A phenylalanine, the middle one of three in a row, sat on a loop of the target, a polyhydroxyalkanoic acid system protein from Gammaproteobacteria. The binder was an antibody Fv.

Target: MSQISVERSHSLGLETARAKVGALAEKLTRDYGVECRWEGDTLQFSRTGVDGRIEVGEDKVRVDATLGFFFSALSSQIEHEIEKKLDKALQA

Starting Fv: VH: EVQLQESGPSLVKPSQTLSLTCSVTGVSITSGWWNWIRKFPGNKFEYMGYISSDGSTYYNPSLKSRISFTRDTSKNQFYLKLNSVTTEDTATYYCAIIEEGIWGAGTTVTVSS VL: DVVMTQSPVSLPVSLGDQASISCRSSQSLVLFFGVTLLHWFLQKPGQSPKLLIYKASNRFSGVPDRFSGSGSGTDFTFKISRVEAEDLGVYFCFQDYLNSYTFGGGTKLEIK

A model of the two together, with the target as the first chain:
């Protein structure tokens, strides 16, 4: 199994950042077939072979994910894509 | 090395709840994705769902109203409950780690009066 | 749900023959970076299923090189270059692309 951890600062505030992460969740469902669920300000996402969460704060967003065997070899590519999508989503 | 073993009743009456146990050795169930799959007579498989490393569950929508998964990390076991069974639930039930190609031996459950 | 259509249902062979099994999905199984979530299992009589090919074309650990998989998108082929007695059983394709994971109907590989 592989681990991914990505953190980004932002100046959007909690409500706006949460809305942008919600939009990202719709893409995750479409592109990876994951189930997404909010628990407070943390978005949980899961499918066989991929578990993770997106913690949304007033000035930071943190993504942690665990990859199973089918996805482990792609961990660098997936991490880079997460960074790219998160940078794009957190632009004001 | 890593082994999975299903256990539970071989005969269940219609309208009752089917309860199955998967016992895991060689790895902790607090890591990975723990699946239930069943095979009907006639070589037809159905994916039932999983319980993940942190206890989150996913259920096949066709079963969602009747099925639940739980676990006991101290016993390294995860469980299936299927409510209100009918003869159409007669199958061999497997627990599995799909990505590792590791399945239990399966347990055959007959639903009959 | 993604429907998996597998053919043939029964494939009688002589030992040493080539075997070819087809699986078609009702929608593309290709994810980001070209990852194709289509897998092939064998269930021999009285045994649990064994993973042979994962992500369309990758042989699982310990699987002989006479087994191969190919295809992308919706059309997939599993091949055995030279059938041995230990290869007899029922072969299944399986997709785990979307939340409703599904199996093909199976192909029984048997001696003529």
């Amino acid at each position: 199994m592989s681990q991914i951890s990505v953190e980004r600062s932002h100046s959007l505030g909690l409500e706006t950042a949460r809305a942008k992460v919600g939009a990202l969740a719709e893409k995750l469902t479409r592109d990876y077939g994951v189930e997404c669920r909010w628990e407070g300000d943390t978005l949980q996402f899961s499918r066989t072979g991929v578990d993770g969460r997106i913690e949304v704060g007033e000035d930071k967003v943190r993504v942690d994910a665990t990859l199973g065997f089918f996805f482990s070899a792609l961990s660098s590519q997936i991490e880079h894509e997460i960074e790219k999508k998160l940078d794009k989503a957190l632009q004001a | 090395e890593v082994q999975l073993q299903e256990s539970g009743p071989s005969l269940v009456k219609p309208s009752q709840t089917l309860s199955l146990t998967c016992s895991v050795t060689g790895v902790s169930i607090t890591s990975g994705w723990w699946n239930w799959i069943r095979k009907f007579p006639g070589n037809k498989f159905e994916y039932m769902g999983y319980i993940s490393s942190d206890g989150s569950t996913y259920y096949n929508p066709s079963l969602k109203s009747r099925i639940s998964f739980t676990r006991d990390t101290s016993k390294n076991q995860f469980y299936l409950k299927l409510n209100s069974v009918t003869t159409e639930d007669t199958a061999t039930y497997y627990c599995a780690i799909i990505e590792e190609g590791i399945w239990g031996a399966g347990t055959t459950v007959t639903v009959s009066s | 749900d993604v429907v998996m259509t597998q053919s043939p249902v029964s494939l009688p062979v002589s030992l040493g023959d080539q075997a070819s099994i087809s699986c078609r999905s009702s929608q593309s199984l290709v994810l980001f970076f070209g990852v194709t979530l289509l897998h092939w299992f064998l269930q021999k009589p009285g045994q649990s299923p064994k993973l042979l090919i994962y992500k369309a074309s990758n042989r699982f650990s310990g699987v002989p090189d006479r087994f191969s998989g190919s295809g992308s998108g919706t059309d997939f082929t599993f091949k055995i270059s030279r059938v041995e007695a230990e290869d007899l059983g029922v072969y299944f394709c399986f997709q785990d692309y979307l939340n409703s994971y599904t199996f093909g109907g199976g192909t029984k590989l048997e001696i003529k």

The structures were predicted, and every verdict on binding was computed from them, never measured. Numbering ran sequentially along each chain. Binder residues carry VH or VL, and residues without a chain label belong to the target.

That phenylalanine was Phe70. At the start it lay against VH Glu99 and VL His39, Tyr54 and Lys55. VH Trp33 and Tyr50 covered the stretch from Ser46 to Asp51, while the first VL loop, CDR-L1, reached Tyr32, Phe71 and the helix bearing Leu74, Gln77 and Ile78. Each step altered the parent, the best design so far.

In step 1, VH p.Ser52Arg with VL p.Phe33Met and p.Tyr54Arg sharply lowered predicted binding. VH Ser52 had grazed Asp51, VL Phe33 had rested on Gln77 and Ile78, and the framework residue VL Tyr54 had lain against Phe69 and Phe70. The variant could not be placed confidently. Losing two aromatic rings was a plausible cause, though no substitution could be singled out.

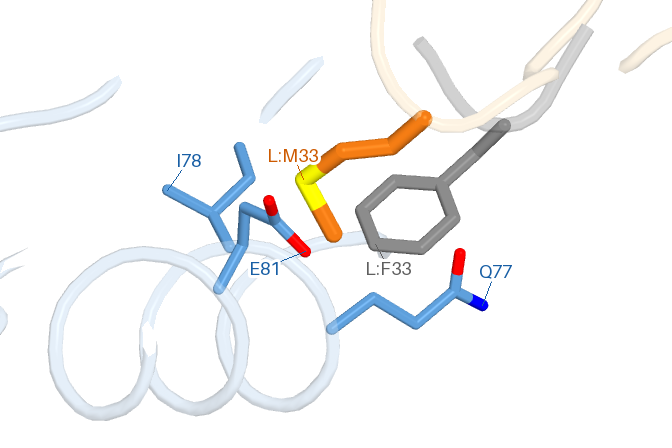
VL p.Phe33Met near Gln77, Ile78 and Glu81, with the old side chain gray, the new one orange and target residues blue. These views use one predicted model apiece and draw its polar contacts as dashes; only those that persist from model to model count as bonds in the text.

Step 2, VL p.Phe33His and p.His39Arg on the target: a probable large impairment of predicted binding. Again no reliable pose emerged. VL His39 had touched Phe70, so both substitutions put more polar side chains beside hydrophobic ones, which may have been the cost.

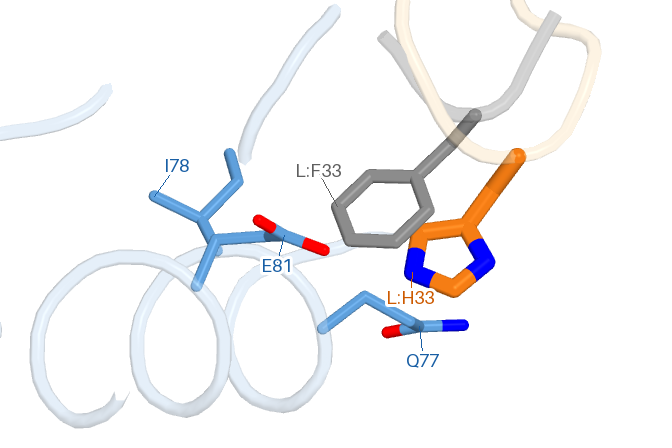
VL p.Phe33His near Gln77, Ile78 and Glu81.

Engineered into the parent in step 3, VH p.Ser31Arg and p.Ser53Pro with VL p.Tyr97Arg tightened modelled binding. Where the serines had only brushed the target, VH Arg31 settled against Met1 and VH Pro53 against Asp51. In CDR-L3, VL Arg97 kept the main-chain hydrogen bond to Arg47 and added a bond to the backbone of Asp31. These gains apparently outweighed losses elsewhere, including the bond from VH Trp33 to Asp51. All three were carried forward, their individual shares unknown.

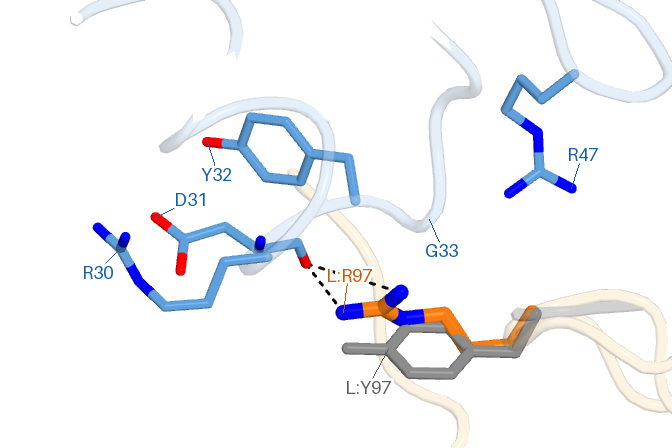
VL p.Tyr97Arg near Asp31, Tyr32 and Arg47.

In step 4, VH p.Pro53Arg with VL p.Leu31Phe and p.Arg97Tyr lowered predicted binding. VH Arg53 made a salt bridge to Asp51 and a hydrogen bond to Thr66, and VL Phe31 added Arg47 to its neighbours Tyr32 and Phe71. However, VL Tyr97 gave up the bond to Asp31, and VH Ser52 and Asp54 lost theirs to Asp51. The new salt bridge may simply have displaced existing interactions.

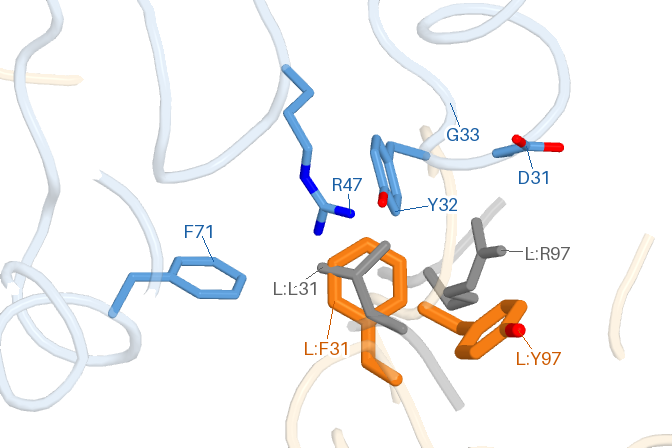
VL p.Leu31Phe and p.Arg97Tyr near Asp31, Tyr32, Arg47 and Phe71.

Step 5, VH p.Trp33Leu on the target: a large expected loss of binding. This CDR-H1 tryptophan had spanned Met1, Thr48 through Asp51 and Thr66 through Gly68, and hydrogen-bonded to the Arg47 backbone. Leucine reached only Thr48 and Asp51. Glycines leave the main chain exposed, and a broad, flat indole seemed far better suited to covering it.

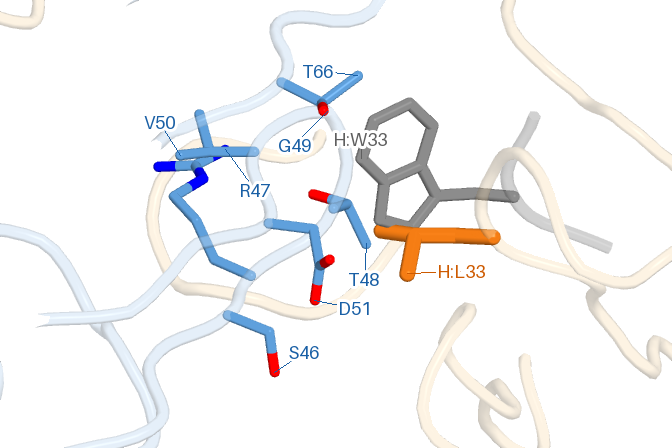
VH p.Trp33Leu near Arg47, Thr48, Gly49, Asp51 and Thr66.

Introduced alone in step 6, VH p.Pro53Trp greatly loosened modelled binding. The tryptophan still touched Asp51 and even hydrogen-bonded to it, but neighbouring VH Asp54 lost both its packing and its main-chain bond there. Bulk at this position probably disturbed how the CDR-H2 loop sat.

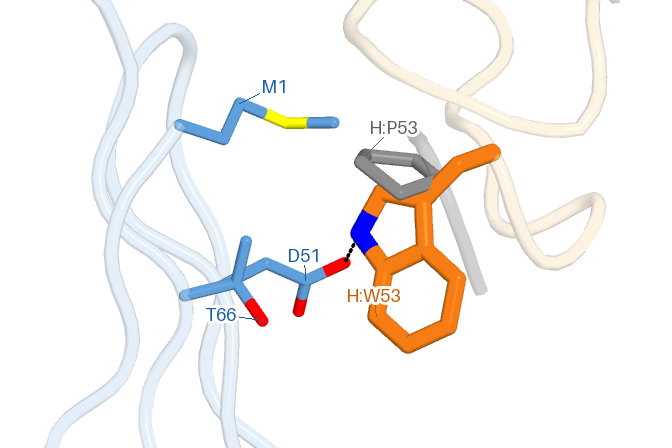
VH p.Pro53Trp near Met1, Asp51 and Thr66.

In step 7, VH p.Asp54Arg raised predicted binding. The aspartate had held a negative charge close to Asp51. Arginine removed that clash, kept the main-chain bond, hydrogen-bonded to Gln44 and leaned on the target's Arg53. Relief of repulsion and longer reach apparently outweighed the new pairing of positive charges. This variant became the parent.

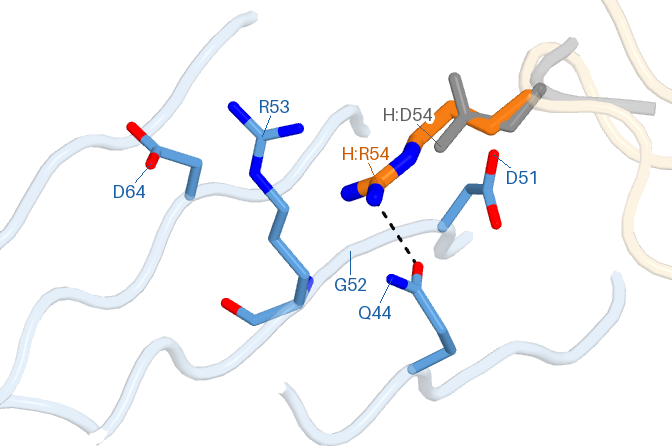
VH p.Asp54Arg near Gln44, Asp51 and Arg53.

Step 8, VH p.Pro53Tyr and p.Thr57Ile with VL p.Asp96Thr: a steep fall in computed binding. VH Tyr53 reached Thr66, but VH Arg54 lost its main-chain bond and packing at Asp51, echoing step 6. VH position 57 went from grazing Arg37 to no stable contact. VL Thr96 kept the main-chain bond to Arg47 but lost the bond to Thr48, and removed a negative charge near that arginine. Either the bulky ring or this change could have been responsible.

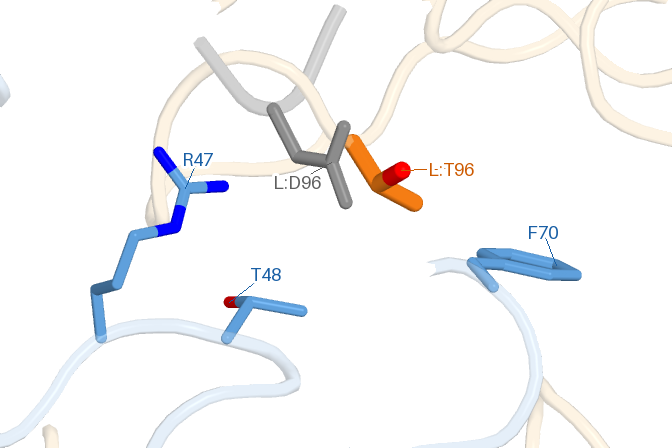
VL p.Asp96Thr near Arg47, Thr48 and Phe70.

Built into the parent in step 9, VH p.Pro53Ser and p.Tyr58His with VL p.Lys55Val roughly preserved modelled binding. VH Ser53 and His58 traded packing for hydrogen bonds, to Asp51 and Glu35 respectively. VL Val55 still touched Phe70 but could not bond to its backbone. The changes were either mild or offsetting, and the parent stayed.

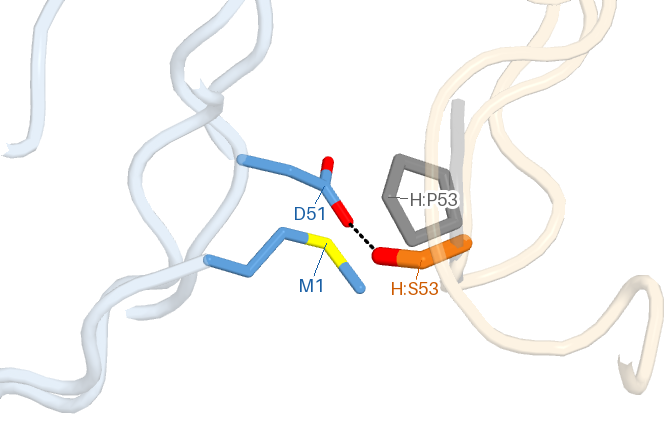
VH p.Pro53Ser near Met1 and Asp51.

In step 10, VH p.Arg54Gln and p.Glu99Ile with VL p.Tyr54Ile lowered predicted binding. VH Gln54 held Asp51 but let go of Gln44 and Arg53. In CDR-H3, VH Ile99 lacked the glutamate's hydrogen bonds to the backbone of Phe69 and Phe70, while VL Ile54 no longer reached Phe69. Even a phenylalanine-rich loop has a polar main chain, and leaving it without partners probably contributed.

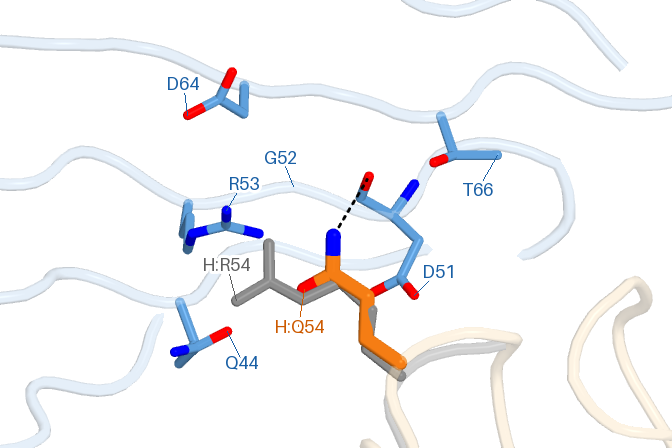
VH p.Arg54Gln near Gln44, Asp51 and Arg53.

Step 11, VH p.Ser52Asn and p.Tyr58Ile with VL p.Tyr54Phe: probably a wash for predicted binding. Each replacement did its predecessor's job. VH Asn52 bonded to Asp51, VH Ile58 lay against Glu35, and VL Phe54 covered Phe69 and Phe70, suggesting that the tyrosine's hydroxyl was dispensable there. None was kept.

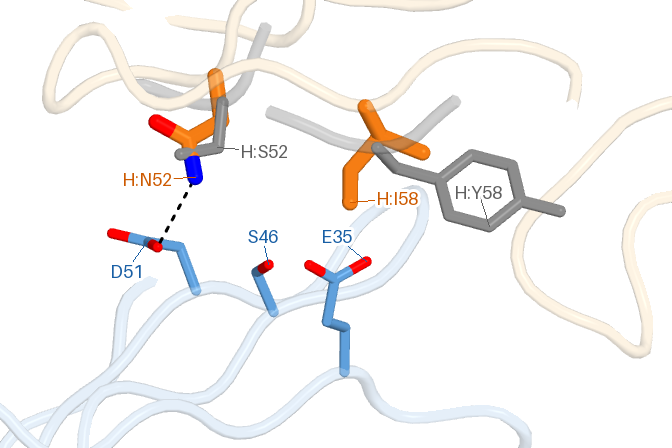
VH p.Ser52Asn and p.Tyr58Ile near Glu35, Ser46 and Asp51.

Added to the parent in step 12, VH p.Arg54Tyr and p.Glu99Gln with VL p.Phe33His loosened modelled binding. VH Tyr54 exchanged Gln44 and Arg53 for a bond to Thr66. VH Gln99 kept both bonds to the loop's backbone but lost packing on Gly68 and Phe69. VL His33 only brushed Gln77, where phenylalanine had covered Gln77, Ile78 and Glu81. That retreat fitted a helix face preferring a hydrophobic ring, though the blame could not be divided.

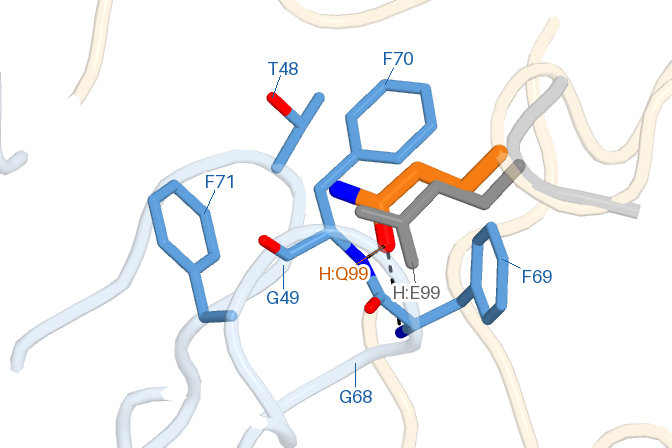
VH p.Glu99Gln near Gly68, Phe69 and Phe70.

In step 13, VH p.Arg31Tyr, p.Tyr50Phe and p.Arg54Val lowered predicted binding. VH Tyr31 still touched Met1. VH Phe50 kept its packing but, without a hydroxyl, lost the hydrogen bonds to Ser46 and the Arg47 backbone. VH Val54 retained only the main-chain bond to Asp51. The missing polar contacts were a likely explanation.

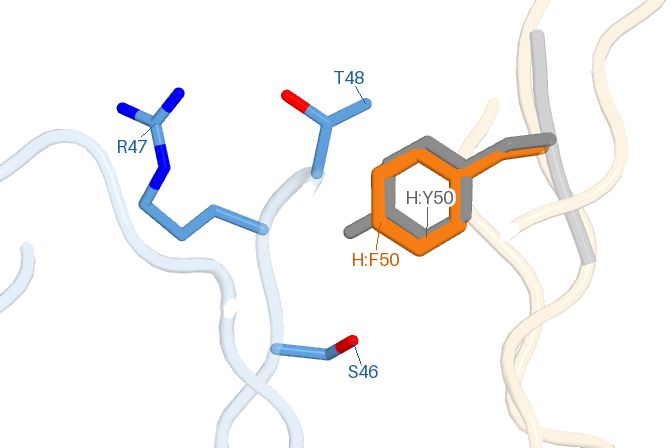
VH p.Tyr50Phe near Ser46, Arg47 and Thr48.

Step 14, VL p.Leu31Phe and p.Phe32Pro on the target: a probable improvement in predicted binding. VL Phe31 kept Tyr32 and Phe71 and gained Leu74, as did VL Phe33. VL Pro32 touched only Tyr32, giving up Phe71 and Ile78. Proline may have shaped the loop so that the flanking rings fitted the hydrophobic patch better, but its role was not isolated. Both substitutions were carried forward.

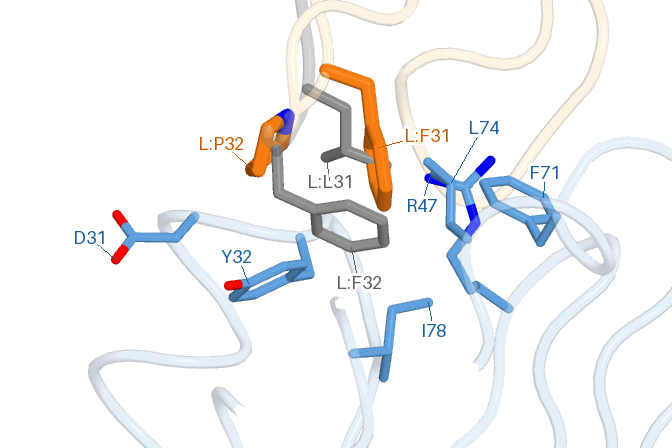
VL p.Leu31Phe and p.Phe32Pro near Tyr32, Phe71, Leu74 and Ile78.

Engineered into that parent in step 15, VH p.Pro53Arg and VL p.Leu37Phe loosened modelled binding. VL Phe37 touched Phe70 as well as Phe71. VH Arg53 again engaged Asp51 and Thr66, and again VH Ser52 lost its bond to Asp51, while VH Trp33 slipped off Leu67. The repeat of step 4 pointed toward crowding by the arginine, without clearing the VL substitution.

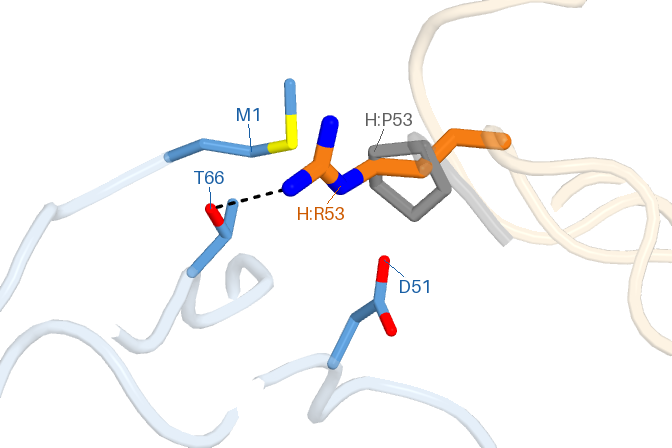
VH p.Pro53Arg near Met1, Asp51 and Thr66.

The best design overall came from step 14. It combined VH p.Ser31Arg, p.Ser53Pro and p.Asp54Arg with VL p.Leu31Phe, p.Phe32Pro and p.Tyr97Arg. Its interface was modelled confidently, and its predicted binding was far better than the start's.

Final Fv: VH: EVQLQESGPSLVKPSQTLSLTCSVTGVSITRGWWNWIRKFPGNKFEYMGYISPRGSTYYNPSLKSRISFTRDTSKNQFYLKLNSVTTEDTATYYCAIIEEGIWGAGTTVTVSS VL: DVVMTQSPVSLPVSLGDQASISCRSSQSLVFPFGVTLLHWFLQKPGQSPKLLIYKASNRFSGVPDRFSGSGSGTDFTFKISRVEAEDLGVYFCFQDRLNSYTFGGGTKLEIK

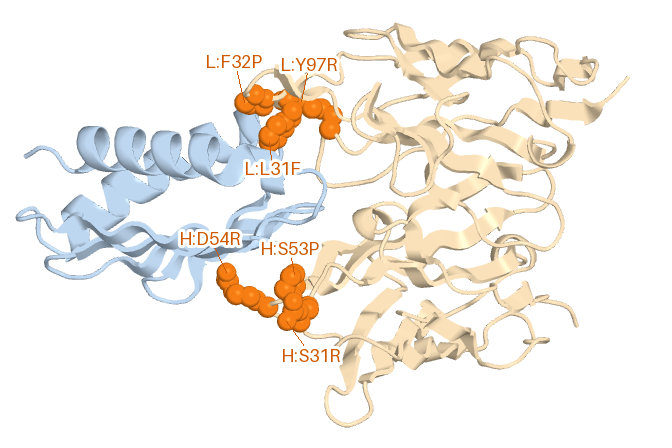
The whole final complex, with the target pale blue, the binder pale orange and side chains that differ from the start as orange spheres.

Around Asp51, the predictions favored a broad tryptophan at VH 33, a small proline or serine at VH 53, and arginine at VH 54. These preferences were best supported, since each position was also tested alone. The predictions disfavored shrinking VH 33, enlarging VH 53 even to gain a salt bridge, and placing an acid at VH 54.

Elsewhere, on evidence from combined substitutions, they favored hydrogen-bonding partners for exposed backbone: VH Tyr50 at Ser46 and Arg47, VH Glu99 at Phe69 and Phe70, and VL Arg97 at Asp31, with acidic VL Asp96 beside Arg47. They also favored aromatic rings at VL 54 against the phenylalanine loop and at VL 31 and 33 against Tyr32 and the Leu74 helix. VH 52 and 58 accepted some variation. What they suggested avoiding was swapping those rings for polar or charged side chains, or stripping out the groups that bonded to the target's main chain.